# Tuning a minibinder against a YlbF family regulator

The starting design is an 85-residue minibinder that lays its first and third helices against a largely helical site on its target, a YlbF family regulator.

Starting design: QSISARTAFRIVVSALRPKFNILLAVMDDPEKRRALRAKFEEFERVVAEGEEIADDDEPDSDPQLSRLAIQAIRIFLDLLRELAQ

Target: MDVDSSARELGRLIAQTPEYKYYSQCAKDVDQDEETSRLLQNLKACEQEVMEAQKQGRDISEEMKAAYTRQLQEVQGKSMIKALIASQENYLKLMDKVNQRISEGIRDGAQSRIITNF

Predicted structure:
């Protein structure tokens, strides 16, 4: 099996994991929920306001801090957001392991075969 | 062409560093600031390691940069969970 075929098969296997499926569903649920999507947009607007002030060297007012904190708390209070974050963490653990195995395979090949340069 | 691991790592860092900076600018609660500062230090150590790997051209640089990008995201997600307490 060549590198291209092996990479495609790995992608198929990843897509069939419960980690990927649940993360994908949580992301879809958030996108489809109007209230949660609105809260995320409000938080993004607060973020952009703070970023613009920082870019211009302006102080972040107490009103701006309170608005950002309030929006962050509203977003973090949504059960859909908690589920999305937890599912993303589980999916990222899977992908970390996948990348670890790829790294191990490359180093094994480089130490025994490629480094000797036949 | 596909996106290189170096480019993907830089994209993650450029997306996350502003979010840390926003939180550092707005967080006044001392306990939450301590957690934030600890996570930001972890994040910056990951960034420094990634820059070093990107420069050293090790045989497994691409998957290691991918792991560091993932770790940077996980650090930020862990921070969000701590701030939600």
């Amino acid at each position: 099996m060549d590198v291209d075929s092996s990479a495609r098969e790995l992608g198929r296997l990843i897509a069939q994991t419960p980690e990927y499926k649940y993360y994908s569903q949580c992301a879809k649920d958030v996108d489809q929920d109007e209230e949660t999507s609105r809260l995320l947009q409000n938080l993004k607007a607060c973020e952009q306001e703070v970023m613009e002030a920082q870019k211009q060297g302006r102080d972040i007012s107490e009103e701006m801090k309170a608005a950002y904190t309030r929006q962050l708390q509203e977003v973090q209070g949504k059960s859909m957001i908690k589920a999305l974050i937890a599912s993303q963490e589980n999916y990222l653990k899977l992908m970390d392991k996948v990348n670890q195995r790829i790294s191990e395979g490359i180093r094994d090949g480089a130490q025994s075969r490629i480094i000797t340069n036949f | 062409q596909s996106i290189s691991a170096r480019t993907a790592f830089r994209i993650v860092v450029s997306a996350l560093r502003p979010k840390f900076n926003i939180l550092l600018a707005v967080m006044d609660d001392p306990e939450k600031r301590r957690a934030l500062r600890a996570k930001f230090e972890e994040f910056e150590r990951v960034v420094a390691e990634g820059e070093e790997i990107a420069d050293d051209d090790e045989p497994d640089s691409d998957p290691q940069l991918s792991r560091l990008a993932i770790q940077a995201i996980r650090i930020f997600l862990d921070l969000l969970r701590e701030l939600a307490q």

On binder helix 1, Ile22 nestles among target Glu47, Val50, Met51 and Tyr68. On helix 3, binder Ile70, Ile73 and Leu77 cover the surface from target Ile85 to Asp96. Salt bridges join binder Lys19, Asp28, Asp60, Arg67 and Arg81 to target Glu47, Lys65, Arg107, Asp96 and Glu89, respectively.

All structures and outcomes here are computed, not measured. Each design is built on and compared with the template, the best design so far, and its mutations carry forward only if it ranks higher.

## 1. p.Asp60Leu, p.Arg81Gln

Does this design improve predicted binding? No, it is a regression.

In the binder loop before helix 3, Leu60 still touches target Ile106 but cannot reproduce aspartate's bonds to Ser103 and Arg107. Binder Gln81 exchanges the salt bridge to target Glu89 for contact with Ile85. Either mutation could be responsible.

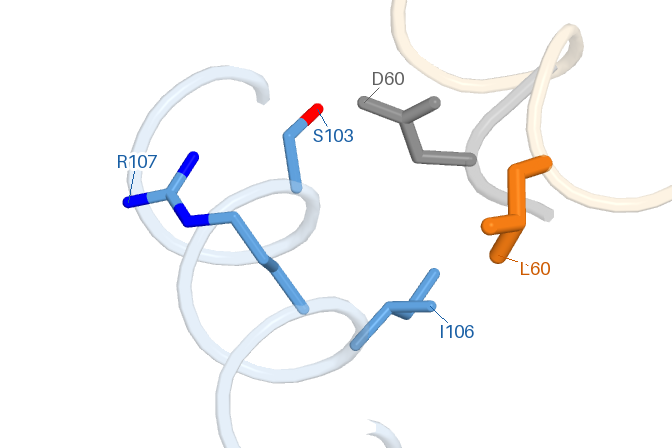
p.Asp60Leu, with the old side chain gray, the new one orange, and target Ser103, Ile106 and Arg107 blue. Throughout, dashed lines are the polar contacts of just the one model drawn; some don't hold up in repeat predictions, and the text doesn't count them.

## 2. p.Asn21Ser, p.Asp60Glu, p.Gln64Tyr, p.Arg67Asp

Are these mutations a help, a hindrance or neither for modelled binding? A hindrance.

Binder Asp67 puts a negative charge beside target Asp96, probably turning attraction into repulsion. Binder Glu60 and Tyr64 lose their predecessors' hydrogen bonds to target Ser103 and find no lasting partner. An added hydrogen bond from binder Ser21 to target Gln54 does not compensate.

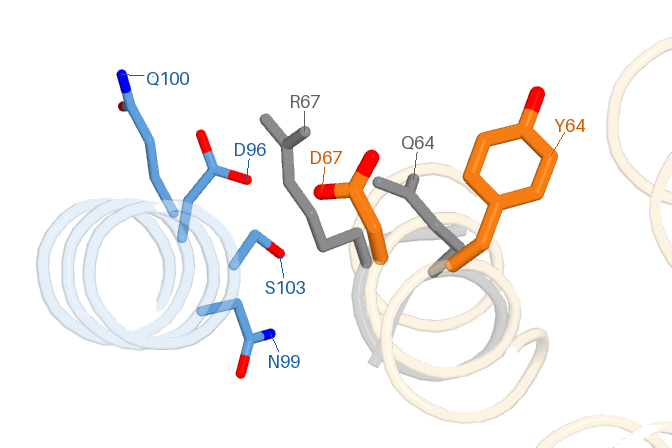
p.Arg67Asp and p.Gln64Tyr beside target Asp96, Asn99, Gln100 and Ser103.

## 3. p.Ile22Phe, p.Ser66Ile, p.Arg67Ser, p.Arg81His

Is this design predicted to be the better binder? No, far worse.

The binder cannot be placed reliably, so its new contacts are unknown. Its Phe22 may crowd the space by target Val50 and Tyr68, and the arginines that paired with target Asp96 and Glu89 are gone.

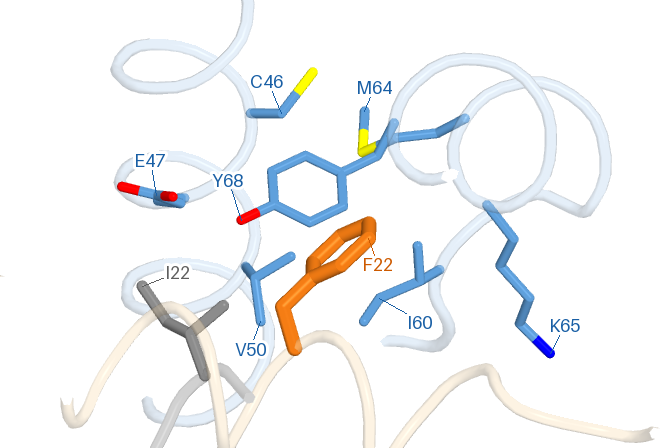
p.Ile22Phe among target Glu47, Val50, Lys65 and Tyr68.

## 4. p.Pro63Val, p.Arg81Met

Would this pair be a gain or a loss for predicted binding? A gain, and the design becomes the template.

Binder Val63 keeps proline's contacts with target Asn99, Ile102 and Ser103, though not Ile106. Binder Met81 gives up a salt bridge to lie against target Ile85 and Glu89, and binder Leu80 now reaches Ile85 too. Better cover of that hydrophobic side chain may explain the gain, but neither mutation is tested alone.

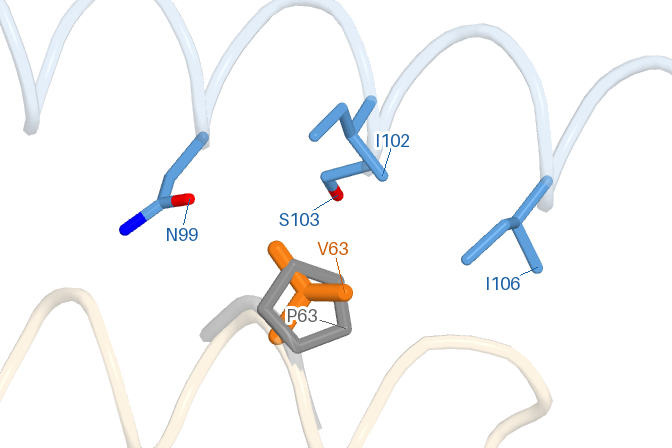
p.Pro63Val beside target Asn99, Ile102, Ser103 and Ile106.

## 5. p.Glu58Asn, p.Leu80Ala

Do these mutations improve computed binding? No, they set it back.

The binder loop loses the salt bridge from its Glu58 to target Arg107. Near the end of helix 3, the small Ala80 only grazes target Gln76 and Ile85, both of which leucine engaged. Lost charge pairing and thinner packing may each contribute.

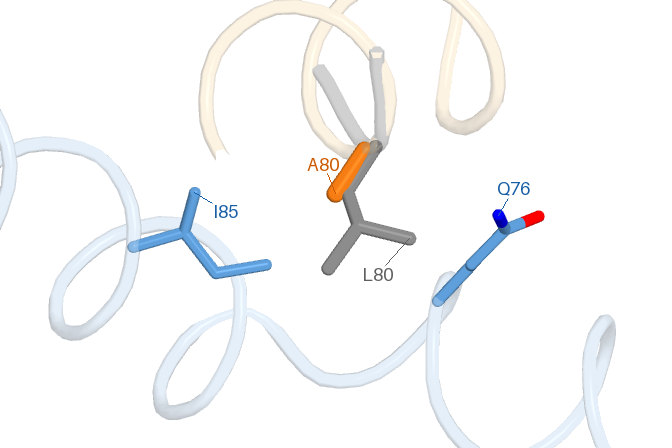
p.Leu80Ala beside target Gln76 and Ile85.

## 6. p.Arg74Gln, p.Leu83Ile

Is this pair expected to help or hinder binding? Neither, really, so the template stays.

Binder Gln74 remains against target Leu92. It loses arginine's salt bridge to target Glu89 but also escapes the like charge of Lys93, and these effects may cancel. Binder position 83 stays at the fringe of the interface.

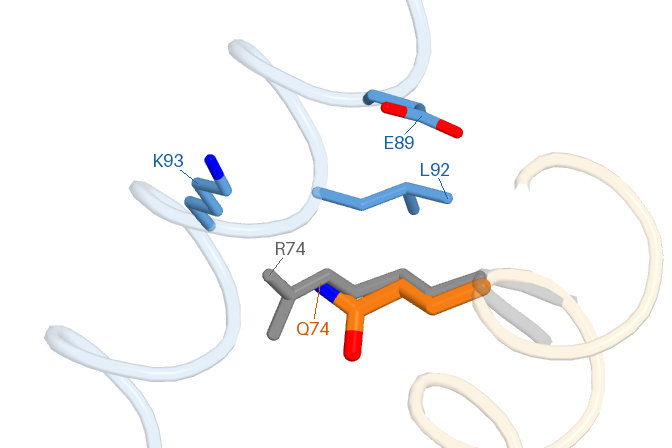
p.Arg74Gln beside target Glu89, Leu92 and Lys93.

## 7. p.Ile22His, p.Met81Ile

Is this design predicted to bind better than the template? No, much worse.

No trustworthy complex emerges. Binder His22 brings a polar ring to the largely hydrophobic patch of target Val50, Met51 and Tyr68, a plausible mismatch. The binder's branched Ile81 may also fit target Ile85 less well than flexible methionine.

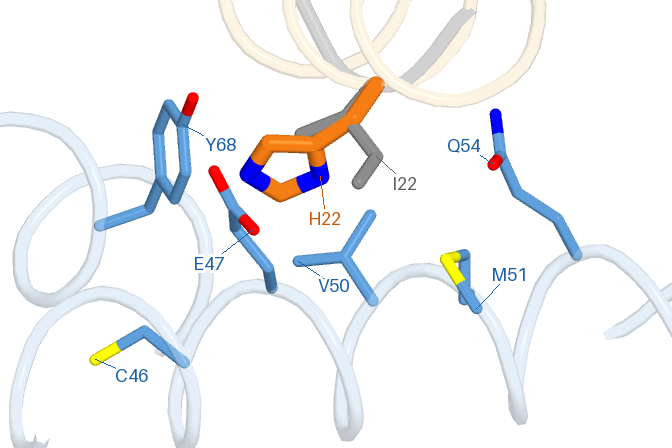
p.Ile22His, overlaid on the template's pose, near target Glu47, Val50, Met51 and Tyr68.

## 8. p.Ala25Tyr, p.Leu77His

Would these mutations be a gain or a loss for modelled binding? A large loss.

Binder Leu77 spans target Ile85, Gln88 and Glu89, whereas histidine holds only Gln88, and its hydrogen bond there seems a poor exchange. Binder Tyr25 gains contact with target Ile60 and Lys65, but nearby links disappear, including the salt bridge from binder Asp28 to target Lys65.

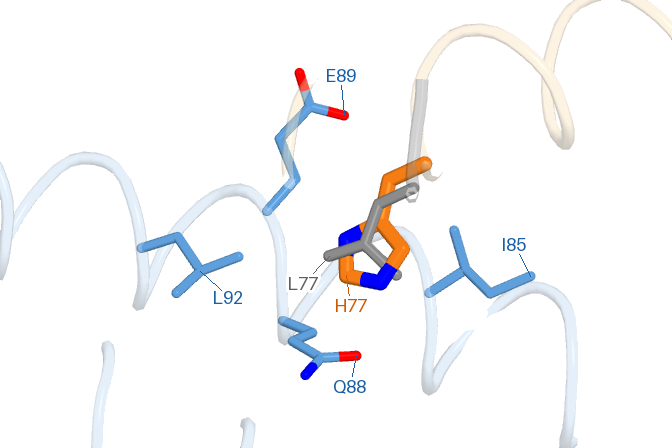
p.Leu77His beside target Ile85, Gln88, Glu89 and Leu92.

## 9. p.Leu23Phe, p.Pro59Phe

Does this design represent a predicted improvement? No, a regression.

Both rings find partners: binder Phe23 adds target Leu72 to Tyr68, and binder Phe59 meets target Ile106 and Arg107 instead of Ala110. However, binder Glu58 loses its salt bridge to Arg107, and binder Asp60 sits less snugly. The ring in the loop may displace its acidic neighbours.

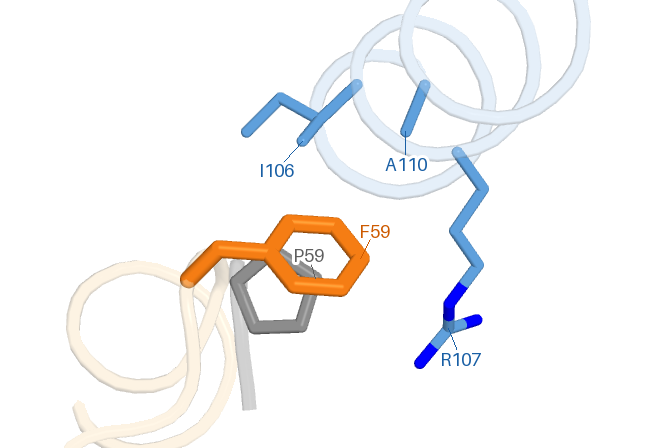
p.Pro59Phe beside target Ile106, Arg107 and Ala110.

## 10. p.Glu58Gly, p.Arg67Lys

What is the computed verdict: help, hindrance or neither? A hindrance.

Binder Lys67 keeps the positive charge yet loses the salt bridge to target Asp96, hydrogen-bonding to Gln100 instead. Arginine's reach and broad, flat tip may therefore matter. Binder Gly58 also removes a salt bridge to target Arg107, so the cause remains open.

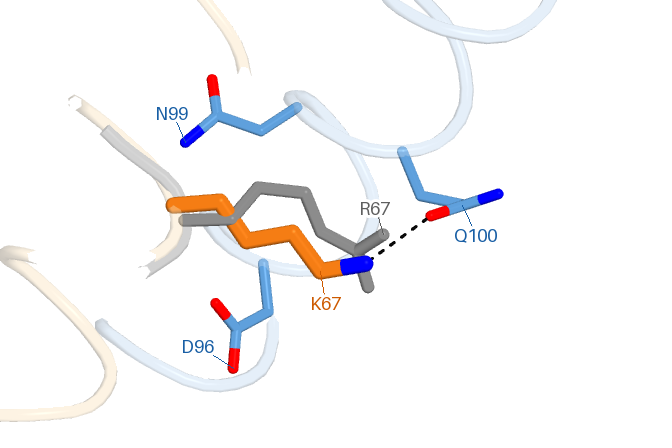
p.Arg67Lys beside target Asp96, Asn99 and Gln100.

## 11. p.Pro59Val, p.Leu77His, p.Met81Trp, p.Ala84Ser

Is this design predicted to be the stronger binder? No, far weaker.

Binder His77 again holds only target Gln88, and the binder's bulky Trp81 makes no lasting contact, so both abandon target Ile85. Binder Ser84 hardly reaches target Gln76, while the loop carrying Val59 loses links to target Ser103 and Arg107. Both ends of helix 3 appear to loosen.

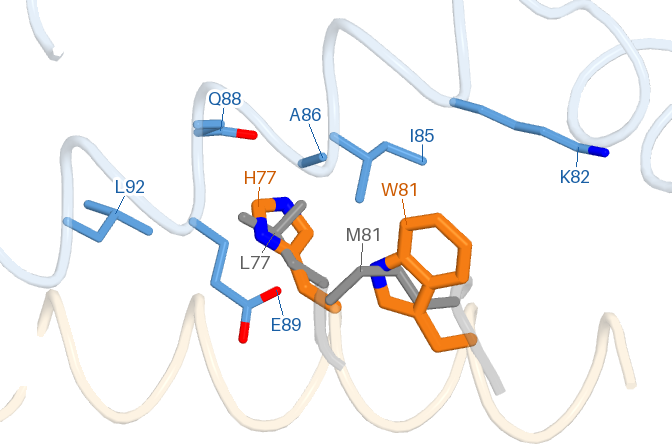
p.Leu77His and p.Met81Trp near target Ile85, Ala86, Gln88 and Glu89.

## 12. p.Lys19Leu, p.Met81Leu

Would these leucines bring a predicted gain or loss? A loss.

Binder Leu19 touches target Glu47 but cannot pair with its charge, and helix 1 also loses contacts with target Val50 and Gln54. Binder Leu81 keeps target Ile85 while swapping Glu89 for Ala86. The lost salt bridge is a plausible cause, though it is not isolated.

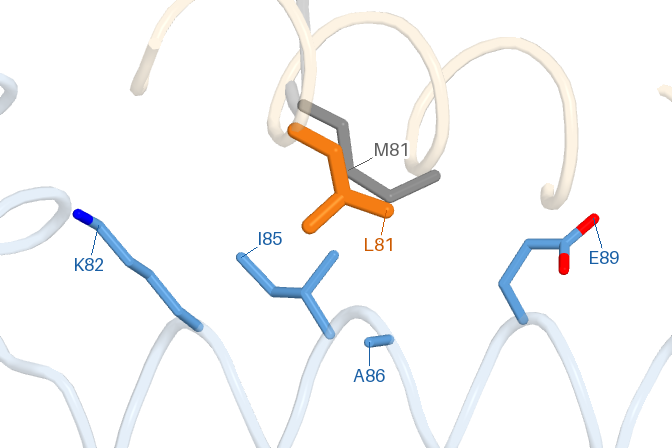
p.Met81Leu beside target Lys82, Ile85, Ala86 and Glu89.

## 13. p.Pro59Ile, p.Asp60Asn, p.Arg67Leu, p.Leu80Asn

Does this set improve modelled binding? No, it is a large regression.

The complex is too uncertain for its contacts to be read. Binder positions 60 and 67 lose the charges that complemented target Arg107 and Asp96, and binder position 80, formerly against target Ile85, turns polar. Any of these could contribute.

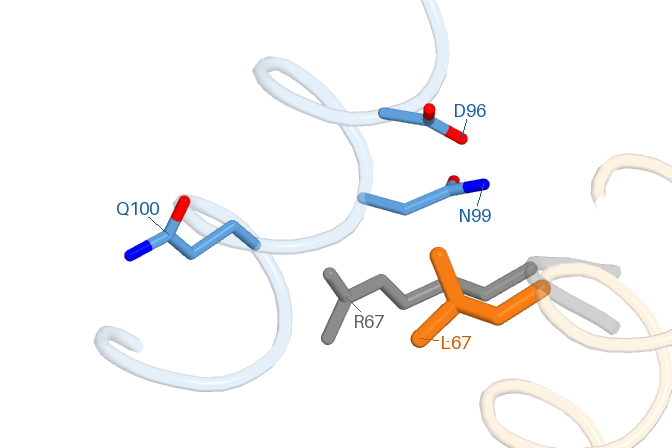
p.Arg67Leu near target Asp96, Asn99 and Gln100.

## 14. p.Lys19Ser, p.Asp28Glu, p.Arg67Tyr, p.Leu83Ala

Do these mutations help or hinder predicted binding? They hinder it severely.

The binder finds no convincing placement. Losing its Lys19 and Arg67 leaves target Glu47 and Asp96 without their positive partners, which may unsettle both contacting helices at once.

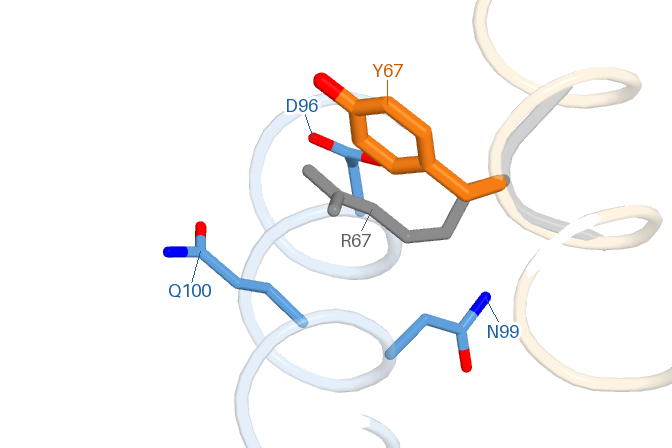
p.Arg67Tyr, overlaid on the template's pose, near target Asp96, Asn99 and Gln100.

## 15. p.Lys19Arg, p.Arg34Glu, p.Val63Ala, p.Met81Asp

Is this design expected to bind better? No, far worse.

Binder Arg19 preserves the salt bridge to target Glu47, and position 34 on binder helix 2 stays out of contact. Helix 3, however, appears to shift: its Ala63 meets target Gln100 instead of valine's partners, and the preceding loop loses contacts. Binder Asp81 leaves target Ile85 and Glu89, perhaps repelled by the glutamate.

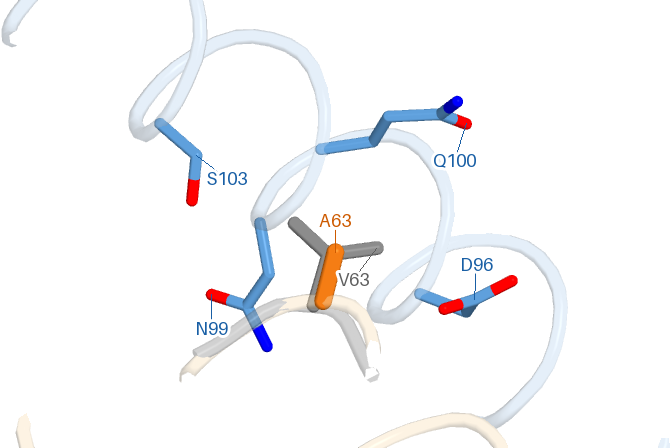
p.Val63Ala, with the old binder overlaid on the new pose, near target Asp96, Asn99, Gln100 and Ser103.

## 16. p.Ile22Ala, p.Arg67Pro, p.Arg74Tyr, p.Ala84Ser

Would this set be a gain or a loss for computed binding? A heavy loss.

Without a dependable structure, only general chemistry offers reasons. Binder Ala22 probably underfills isoleucine's site, and Pro67 may kink helix 3. The arginines that paired with target Asp96 and Glu89 also disappear.

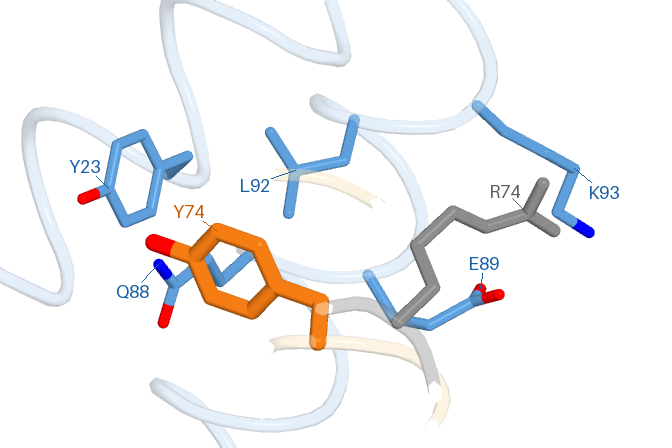
p.Arg74Tyr, overlaid on the template's pose, near target Glu89, Leu92 and Lys93.

## 17. p.Lys19Ser, p.Ile73Val, p.Asp78Glu, p.Ala84Thr

Does this design improve on the template's predicted binding? No, it falls far behind.

Binder Ser19 reduces the salt bridge with target Glu47 to a hydrogen bond, and helix 1 loses contacts with target Val50 and Gln54. The other mutated residues keep their neighbours, with binder Glu78 still near the like charge of target Glu89. These modest changes do not fully explain so large a drop.

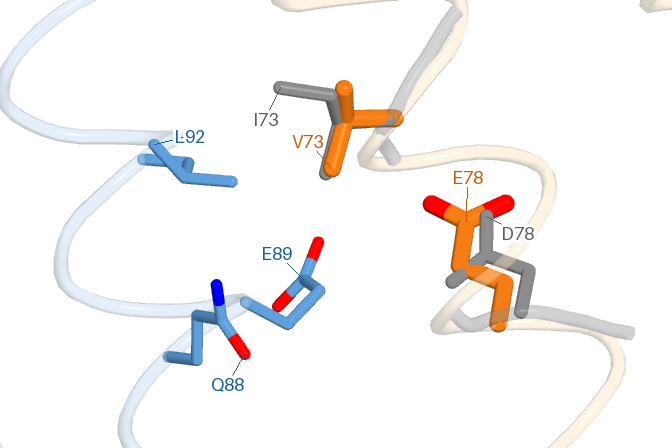
p.Ile73Val and p.Asp78Glu beside target Gln88, Glu89 and Leu92.

## 18. p.Ser66Thr, p.Asp78Gln

Is this pair a help, a hindrance or neither for modelled binding? A help, and both mutations join the template.

Binder Asp78 faced the like charge of target Glu89, whereas neutral glutamine rests against it and forms a hydrogen bond. Binder Thr66, like serine, only brushes target Asn99, so Gln78 is the likelier contributor, although this is unproven. The gain comes despite losing the salt bridge from binder Asp28 to target Lys65.

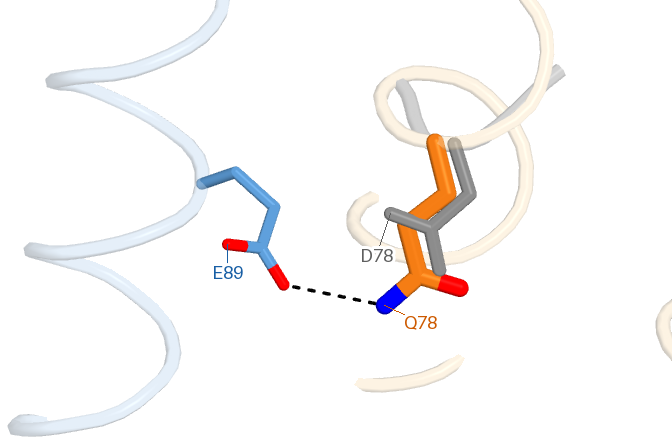
p.Asp78Gln beside target Glu89.

## 19. p.Ser2Pro, p.Pro18Ala, p.Ile22Val, p.Ile73Lys

Is this design predicted to be the better binder? Yes, and it becomes the template.

Binder Val22 keeps all of isoleucine's partners, and binder Lys73 still lies against target Leu92, presumably through its hydrocarbon stem. Binder Ala18 eases away from target Met51, and binder Pro2 is outside the interface. Binder Val26 regains target Val50, while binder Leu80 loses its backbone hydrogen bond to target Gln76. The contacts give no clear explanation, though removing Pro18 may steady helix 1.

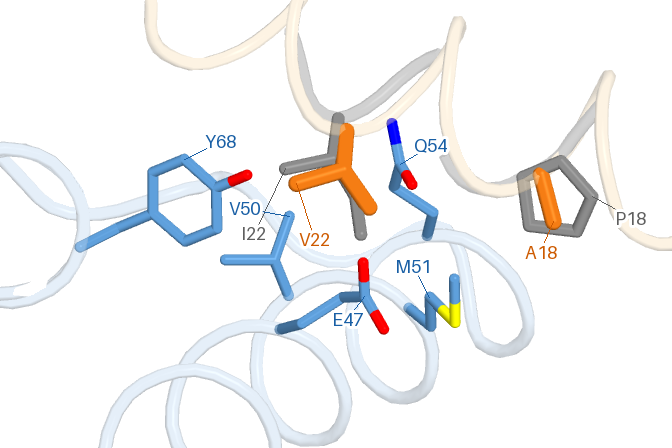
p.Ile22Val and p.Pro18Ala near target Glu47, Val50, Met51 and Tyr68.

## What this target wants from a binder

Design 19 is the best overall, with a confidently modelled interface and far better predicted binding than the start. It combines the mutations of designs 4, 18 and 19.

Final design: QPISARTAFRIVVSALRAKFNVLLAVMDDPEKRRALRAKFEEFERVVAEGEEIADDDEPDSDVQLTRLAIQAKRIFLQLLMELAQ

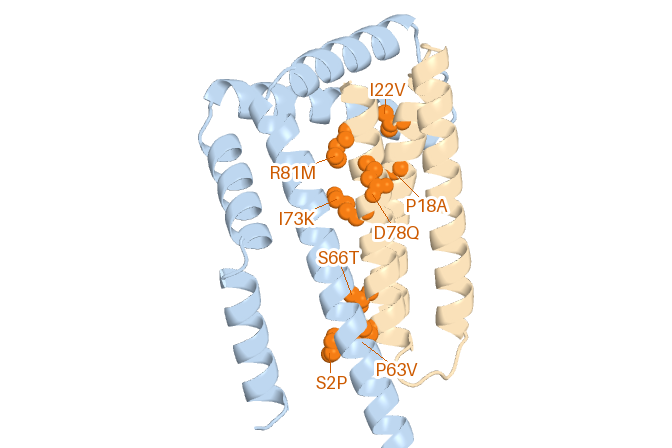
The final complex, with the target pale blue, the binder pale orange and side chains that differ from the start as orange spheres.

Every design changes several residues, so preferences at single positions are inferences.

On binder helix 1, the predictions favor valine or isoleucine at 22, against target Val50, Met51 and Tyr68. They also favor keeping binder Lys19 opposite target Glu47. In the binder loop, they favor Glu58, Pro59 and Asp60, with the aspartate engaging target Ser103 and Arg107.

On helix 3, they favor Arg67 opposite target Asp96, since every design replacing it ranks lower, even with lysine. Nonpolar contact comes from binder Val63 by target Ile102, binder Ile70 by target Leu92 and Met95, and binder Leu77, Leu80 and Met81 around target Ile85. A neutral hydrogen-bonding side chain at binder position 78 appears to suit target Glu89.

The predictions disfavor rings or alanine at binder position 22, histidine at 77, loss of the loop's acidic contacts, and negative charges facing target Glu89 or Asp96.